# Point mutations in a minibinder against PilT

The target is the twitching motility protein PilT from Bacteroidota.

Target sequence: MSTPVFIIDTSCLTQAHRVYYPFDIAPSFWGFMEQHFIDGDFIITNKVVDEIKKGKDELASWIQSHLSSKELDCHADASIMTHYASIMSWGNNHAQYNSLAKQEFSDFENADPFIVATALEKSAVVVSQEVSAPNSQKSIKIPDVCKQFNVSHIGTFTLLRRFGFTM

Starting binder sequence: SAEELQEKIEKAKKELGKLLVEYNKNKENYSKEDLKELIKAYKKLFKLQKEYYKLVGVTDYSNEFIIKFPIGKGKKVKVTITNQ

All structures and binding effects described here come from computation, and none has been measured.

## Round 1: Lys78 to Asp

Changing binder Lys78 to Asp leaves predicted binding about the same. The lysine, on strand 2, only grazes target Gln103, and the aspartate finds no lasting partner. Binder Lys76 loses its salt bridge to target Asp107 at no evident cost. The starting design remains the template, the best design so far, on which each mutation is made.

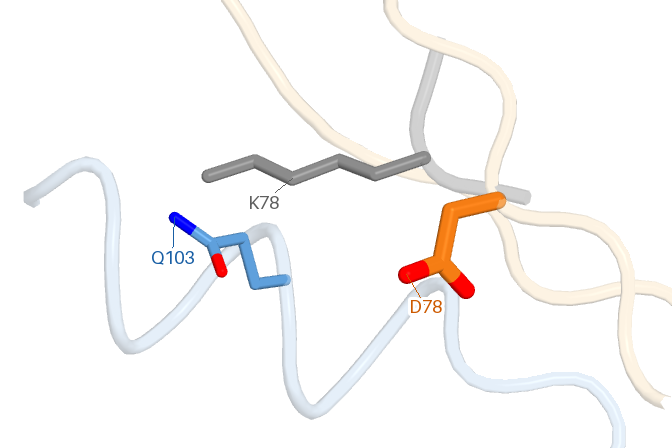
Binder Lys78 to Asp beside target Gln103, with the old side chain in gray, the new one in orange and the target in blue. These views use one predicted model apiece and draw its polar contacts as dashes; some don't hold up in repeat predictions, and the text doesn't count them.

## Round 2: Lys68 to Glu

The Lys68 to Glu mutation on strand 1 is predicted to weaken binding and is dropped. The lysine lightly touches target Gln103, Ser106 and Phe108, whereas the mutant cannot be placed reliably. Repulsion from nearby target Asp107 is one possible cause.

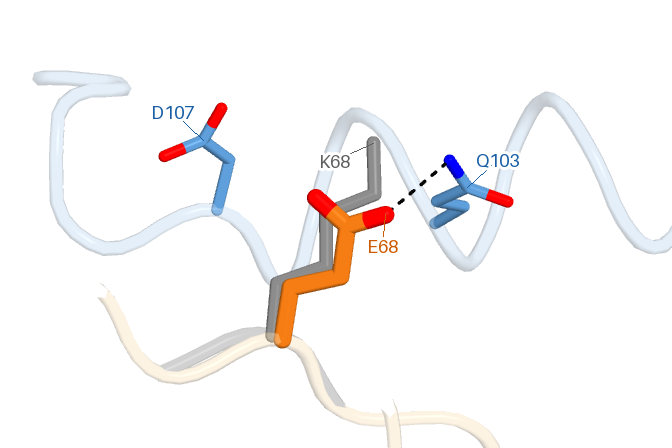
Binder Lys68 to Glu, with target Gln103 and Asp107.

## Round 3: Tyr42 to Ala

Tyr42 to Ala, on helix 2, matches the template in silico and is not adopted. The ring only brushes target Tyr84, which may explain why it is dispensable. Contacts shift elsewhere: binder Leu45 engages target Ala85, binder Lys68 engages target Asp107 and Phe108, and binder Gln49 loses its hydrogen bond to target Ser89.

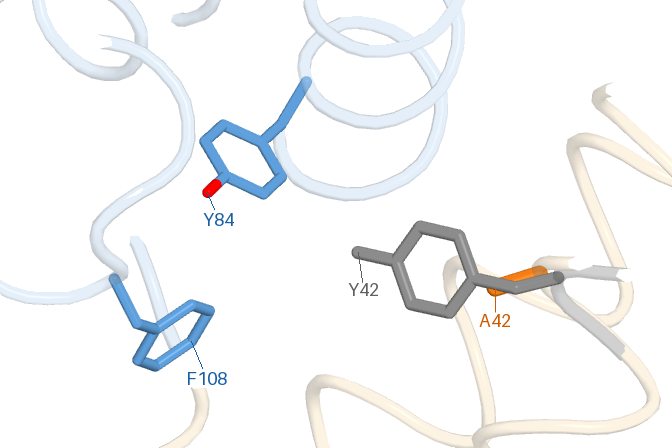
Binder Tyr42 to Ala, with target Tyr84 and Phe108.

## Round 4: Leu20 to Val

With Leu20 changed to Val, the binder is far less likely to bind, by the model. The leucine, on helix 1, rests against target Met81 and Tyr84, and the mutant has no dependable bound arrangement. Valine is shorter and less suited to a helix, so it probably fills this hydrophobic site poorly. Leu20 stays.

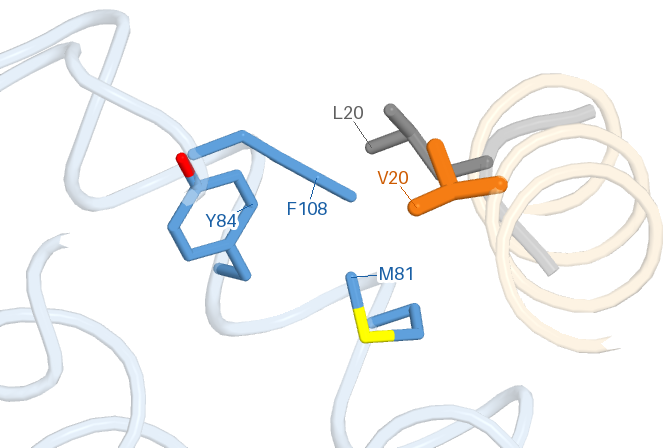
Binder Leu20 to Val, with target Met81, Tyr84 and Phe108.

## Round 5: Val21 to Asp

Val21 to Asp underperforms the template by a wide margin in silico and is discarded. This helix 1 valine sits against target Ala78 and Met81, and with aspartate the binder's position becomes uncertain. Burying a charge against these nonpolar side chains is probably costly.

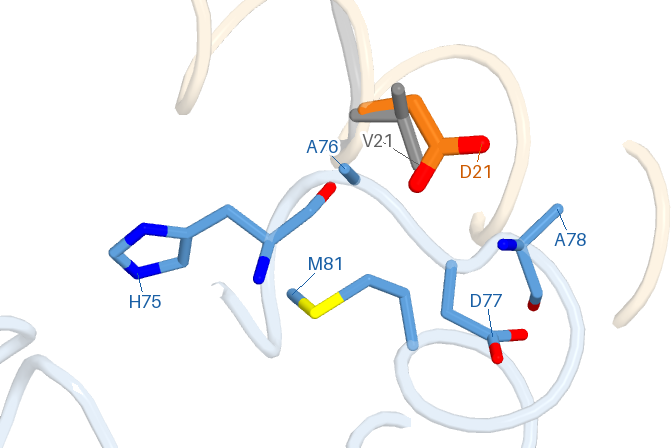
Binder Val21 to Asp, overlaid on the template's pose, with target His75, Ala76, Asp77, Ala78 and Met81.

## Round 6: Glu64 to Asp

Shortening Glu64 to Asp on strand 1 has little effect on predicted binding, and the template stands. The glutamate only skims target Asn92 and the aspartate makes no persistent contact, so little appears to be lost.

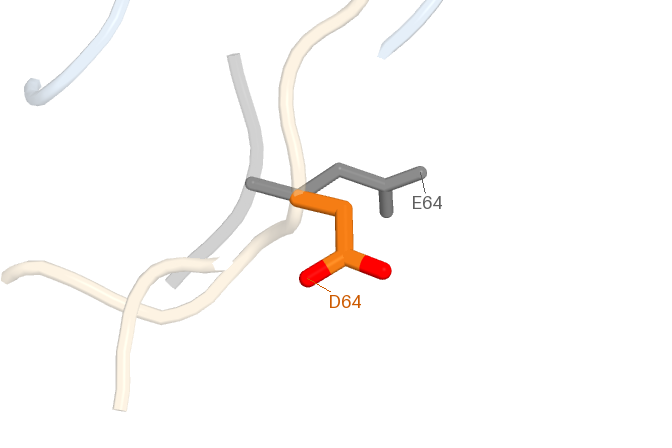
Binder Glu64 to Asp, with no target residue near enough to draw.

## Round 7: Val21 to Thr

Val21 to Thr is predicted to weaken binding greatly, so valine is retained. Its packing with target Ala78 and Met81 gives way to a poorly defined complex. Threonine has nearly the same shape but carries a hydroxyl in place of a methyl group. Together with the aspartate result, this suggests that the site rejects polarity even without a charge.

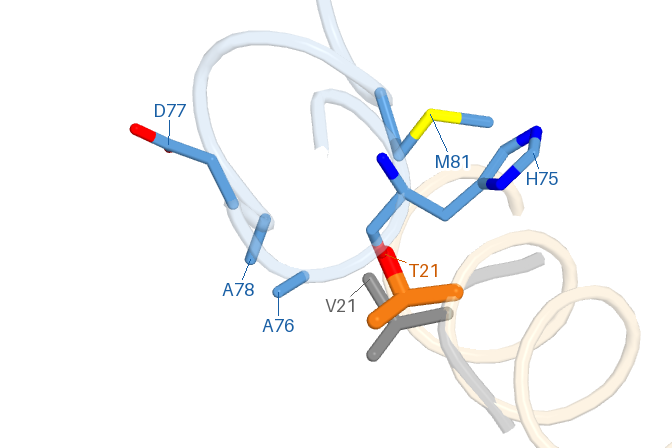
Binder Val21 to Thr, overlaid on the template's pose, with target His75, Ala76, Asp77, Ala78 and Met81.

## Round 8: Lys13 to Leu

Lys13 to Leu, on helix 1, outperforms the template in silico and replaces it. The lysine touches and hydrogen-bonds to target Ser86. Leucine gives up that bond but lies against both Ala85 and Ser86, and this broader nonpolar contact plausibly outweighs the loss. Binder Tyr42 also gains packing with target Met88, and binder Gln49 a hydrogen bond to target Asn93.

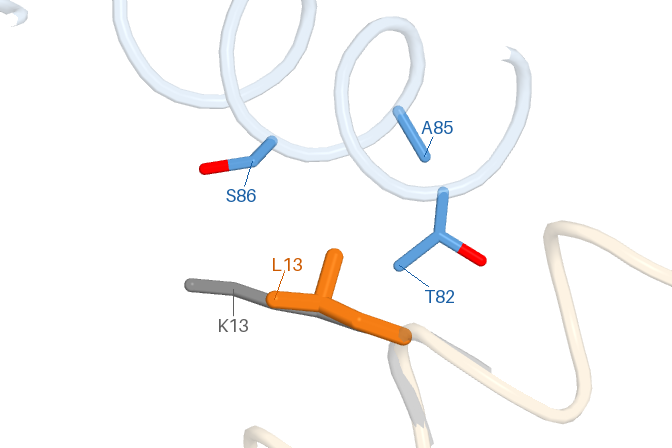
Binder Lys13 to Leu, with target Thr82, Ala85 and Ser86.

## Round 9: Thr82 to Ile

Mutating binder Thr82 to Ile makes binding more likely, by the model, and Ile82 joins Leu13 in the template. Neither side chain at this strand 2 position holds a contact with the target, so direct interactions do not explain the gain. Elsewhere, binder Ile66 now meets target Ser99, while binder Lys68 gains a salt bridge to target Asp107 and a backbone hydrogen bond with target Phe108.

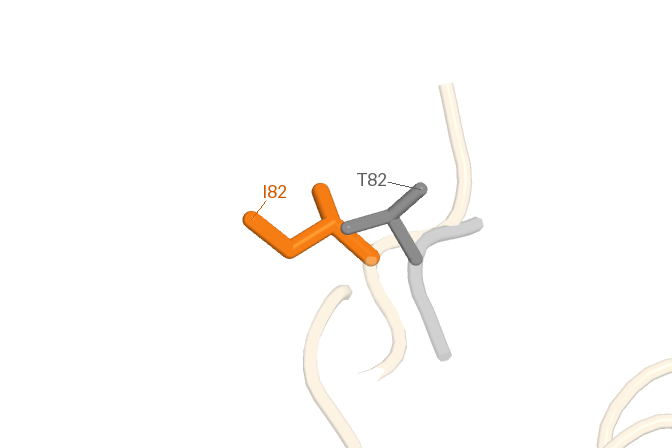
Binder Thr82 to Ile, with no target residue near enough to draw.

## Round 10: Lys78 to Leu

Lys78 to Leu is predicted to strengthen binding and is carried forward. In the current template the lysine lies against target Gln103, as does the leucine that replaces it. On strand 1, binder Glu64 and Lys68 gain backbone hydrogen bonds to target Lys102 and Ser106, respectively, and binder Ile66 gains packing with Lys102. The salt bridge from binder Lys68 to target Asp107 disappears, along with the hydrogen bonds from binder Gln49 to target Ser89 and Asn93. Since aspartate was neutral on the earlier template, the benefit may come from nonpolar character more than from removing a positive charge.

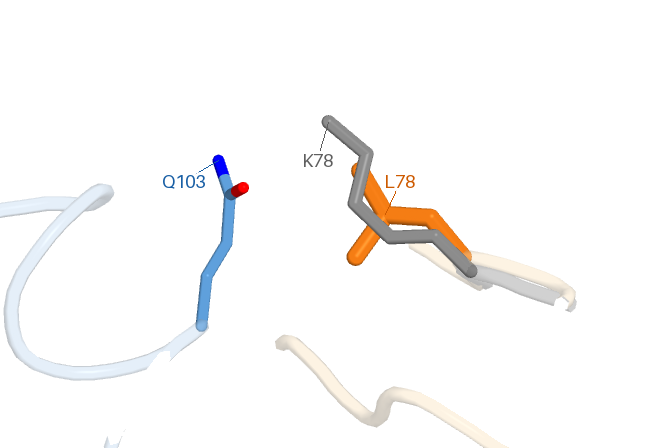
Binder Lys78 to Leu, with target Gln103.

## Round 11: Asp60 to Asn

The loop mutation Asp60 to Asn performs on a par with the template in silico and is set aside. Aspartate grazes target Ala95, and asparagine grazes both Asn93 and Ala95. Such marginal contact seems indifferent to the loss of charge.

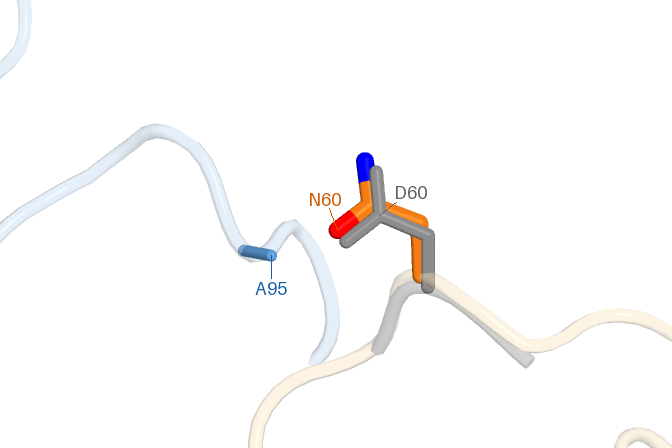
Binder Asp60 to Asn, with target Ala95.

## Round 12: Pro70 to Ile

By the model, Pro70 to Ile makes binding much less likely, and proline is kept. It lies on strand 1 against target Phe108 and Glu109, while no reliable placement emerges for the mutant. The compact ring or its restricted backbone may provide a fit that isoleucine cannot reproduce.

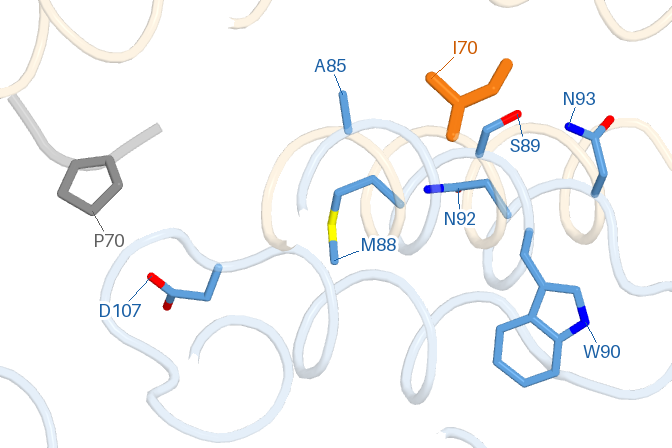
Binder Pro70 to Ile, overlaid on the template's pose, with target residues including Met88, Ser89, Trp90 and Asp107.

## Round 13: Lys27 to Tyr

Predicted binding is essentially unchanged by Lys27 to Tyr on helix 1, so the template is retained. The lysine has no stable partner, whereas tyrosine leans on target Phe108 and hydrogen-bonds to target Glu109. The contacts do not explain why these additions bring no benefit.

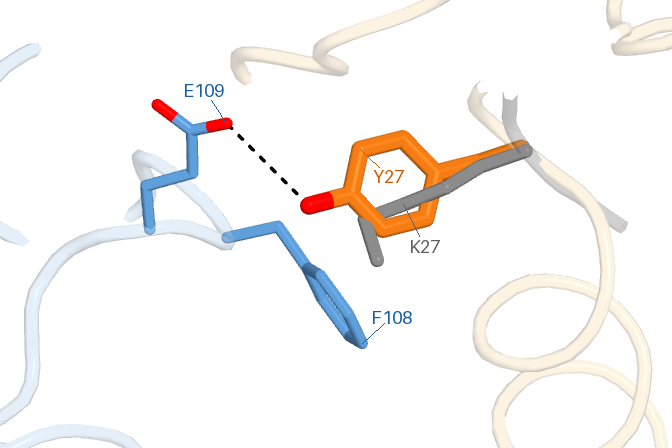
Binder Lys27 to Tyr, with target Phe108 and Glu109.

## Round 14: Tyr23 to Phe

Tyr23 to Phe, on helix 1, underperforms in silico and is not kept. Both rings contact target Phe108, so the hydroxyl may matter indirectly. Without it, binder Glu64 loses its backbone hydrogen bond to target Lys102, and target Glu109 packs against binder Lys76 instead of Pro70.

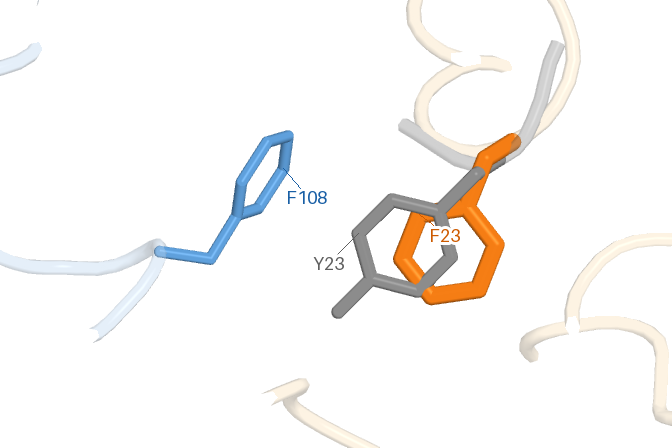
Binder Tyr23 to Phe, with target Phe108.

## Round 15: Glu64 to Arg

Glu64 to Arg is predicted to weaken binding sharply and is rejected. Unlike in round 6, the glutamate now hydrogen-bonds to target Ser99 and has a backbone hydrogen bond to target Lys102, whereas arginine only brushes target Asn92. Binder Ile66 also loses its packing with target Lys102, and binder Lys68 its bond to target Ser106, although binder Gln49 regains its hydrogen bonds. Repulsion between arginine and Lys102 may loosen the strand.

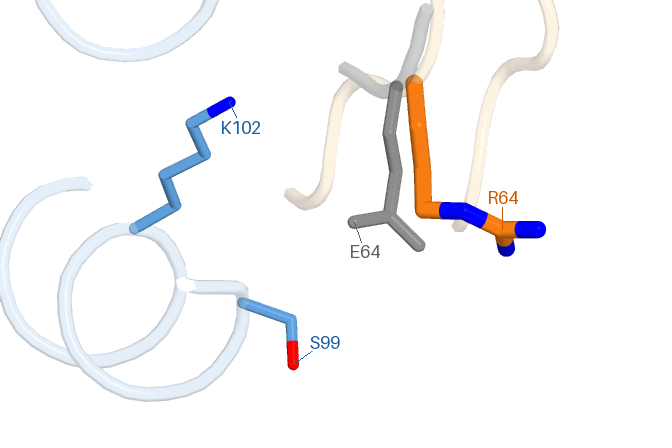
Binder Glu64 to Arg, with target Ser99 and Lys102.

## Final design and target preferences

The best design is the round 10 template, combining Lys13 to Leu, Thr82 to Ile and Lys78 to Leu. It far outperforms the starting binder in silico, and its interface is predicted with confidence.

Final binder sequence: SAEELQEKIEKALKELGKLLVEYNKNKENYSKEDLKELIKAYKKLFKLQKEYYKLVGVTDYSNEFIIKFPIGKGKKVLVTIINQ

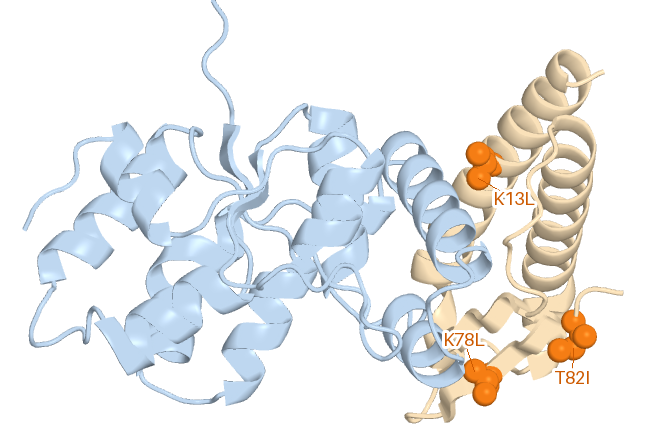
The final complex, with the target in pale blue, the binder in pale orange and side chains that differ from the start as orange spheres.

On binder helix 1, the predictions favor nonpolar side chains: Leu13 and Leu16 at target Ala85, Leu20 at target Met81 and Tyr84, and Val21 at target Ala76, Ala78 and Met81. Beside target Phe108, they favor tyrosine at binder position 23 and proline at 70. Binder Phe46, Tyr53 and Ser62 contact target Asn93, but alternatives there are untested.

Binder strand 1 follows the target from Ser99 to Glu109, combining backbone hydrogen bonds with packing by Ile66. The favored charges complement the target, with binder Glu64 near target Lys102 and binder Lys68 near target Asp107. On strand 2, Lys76 forms salt bridges with target Asp107 and Glu109, and nonpolar Leu78 and Ile82 are preferred, the latter without steady target contact.

The predictions argue against shortening Leu20, making position 21 polar, removing the Tyr23 hydroxyl, replacing Pro70 with isoleucine, or reversing the charge at binder position 64 or 68.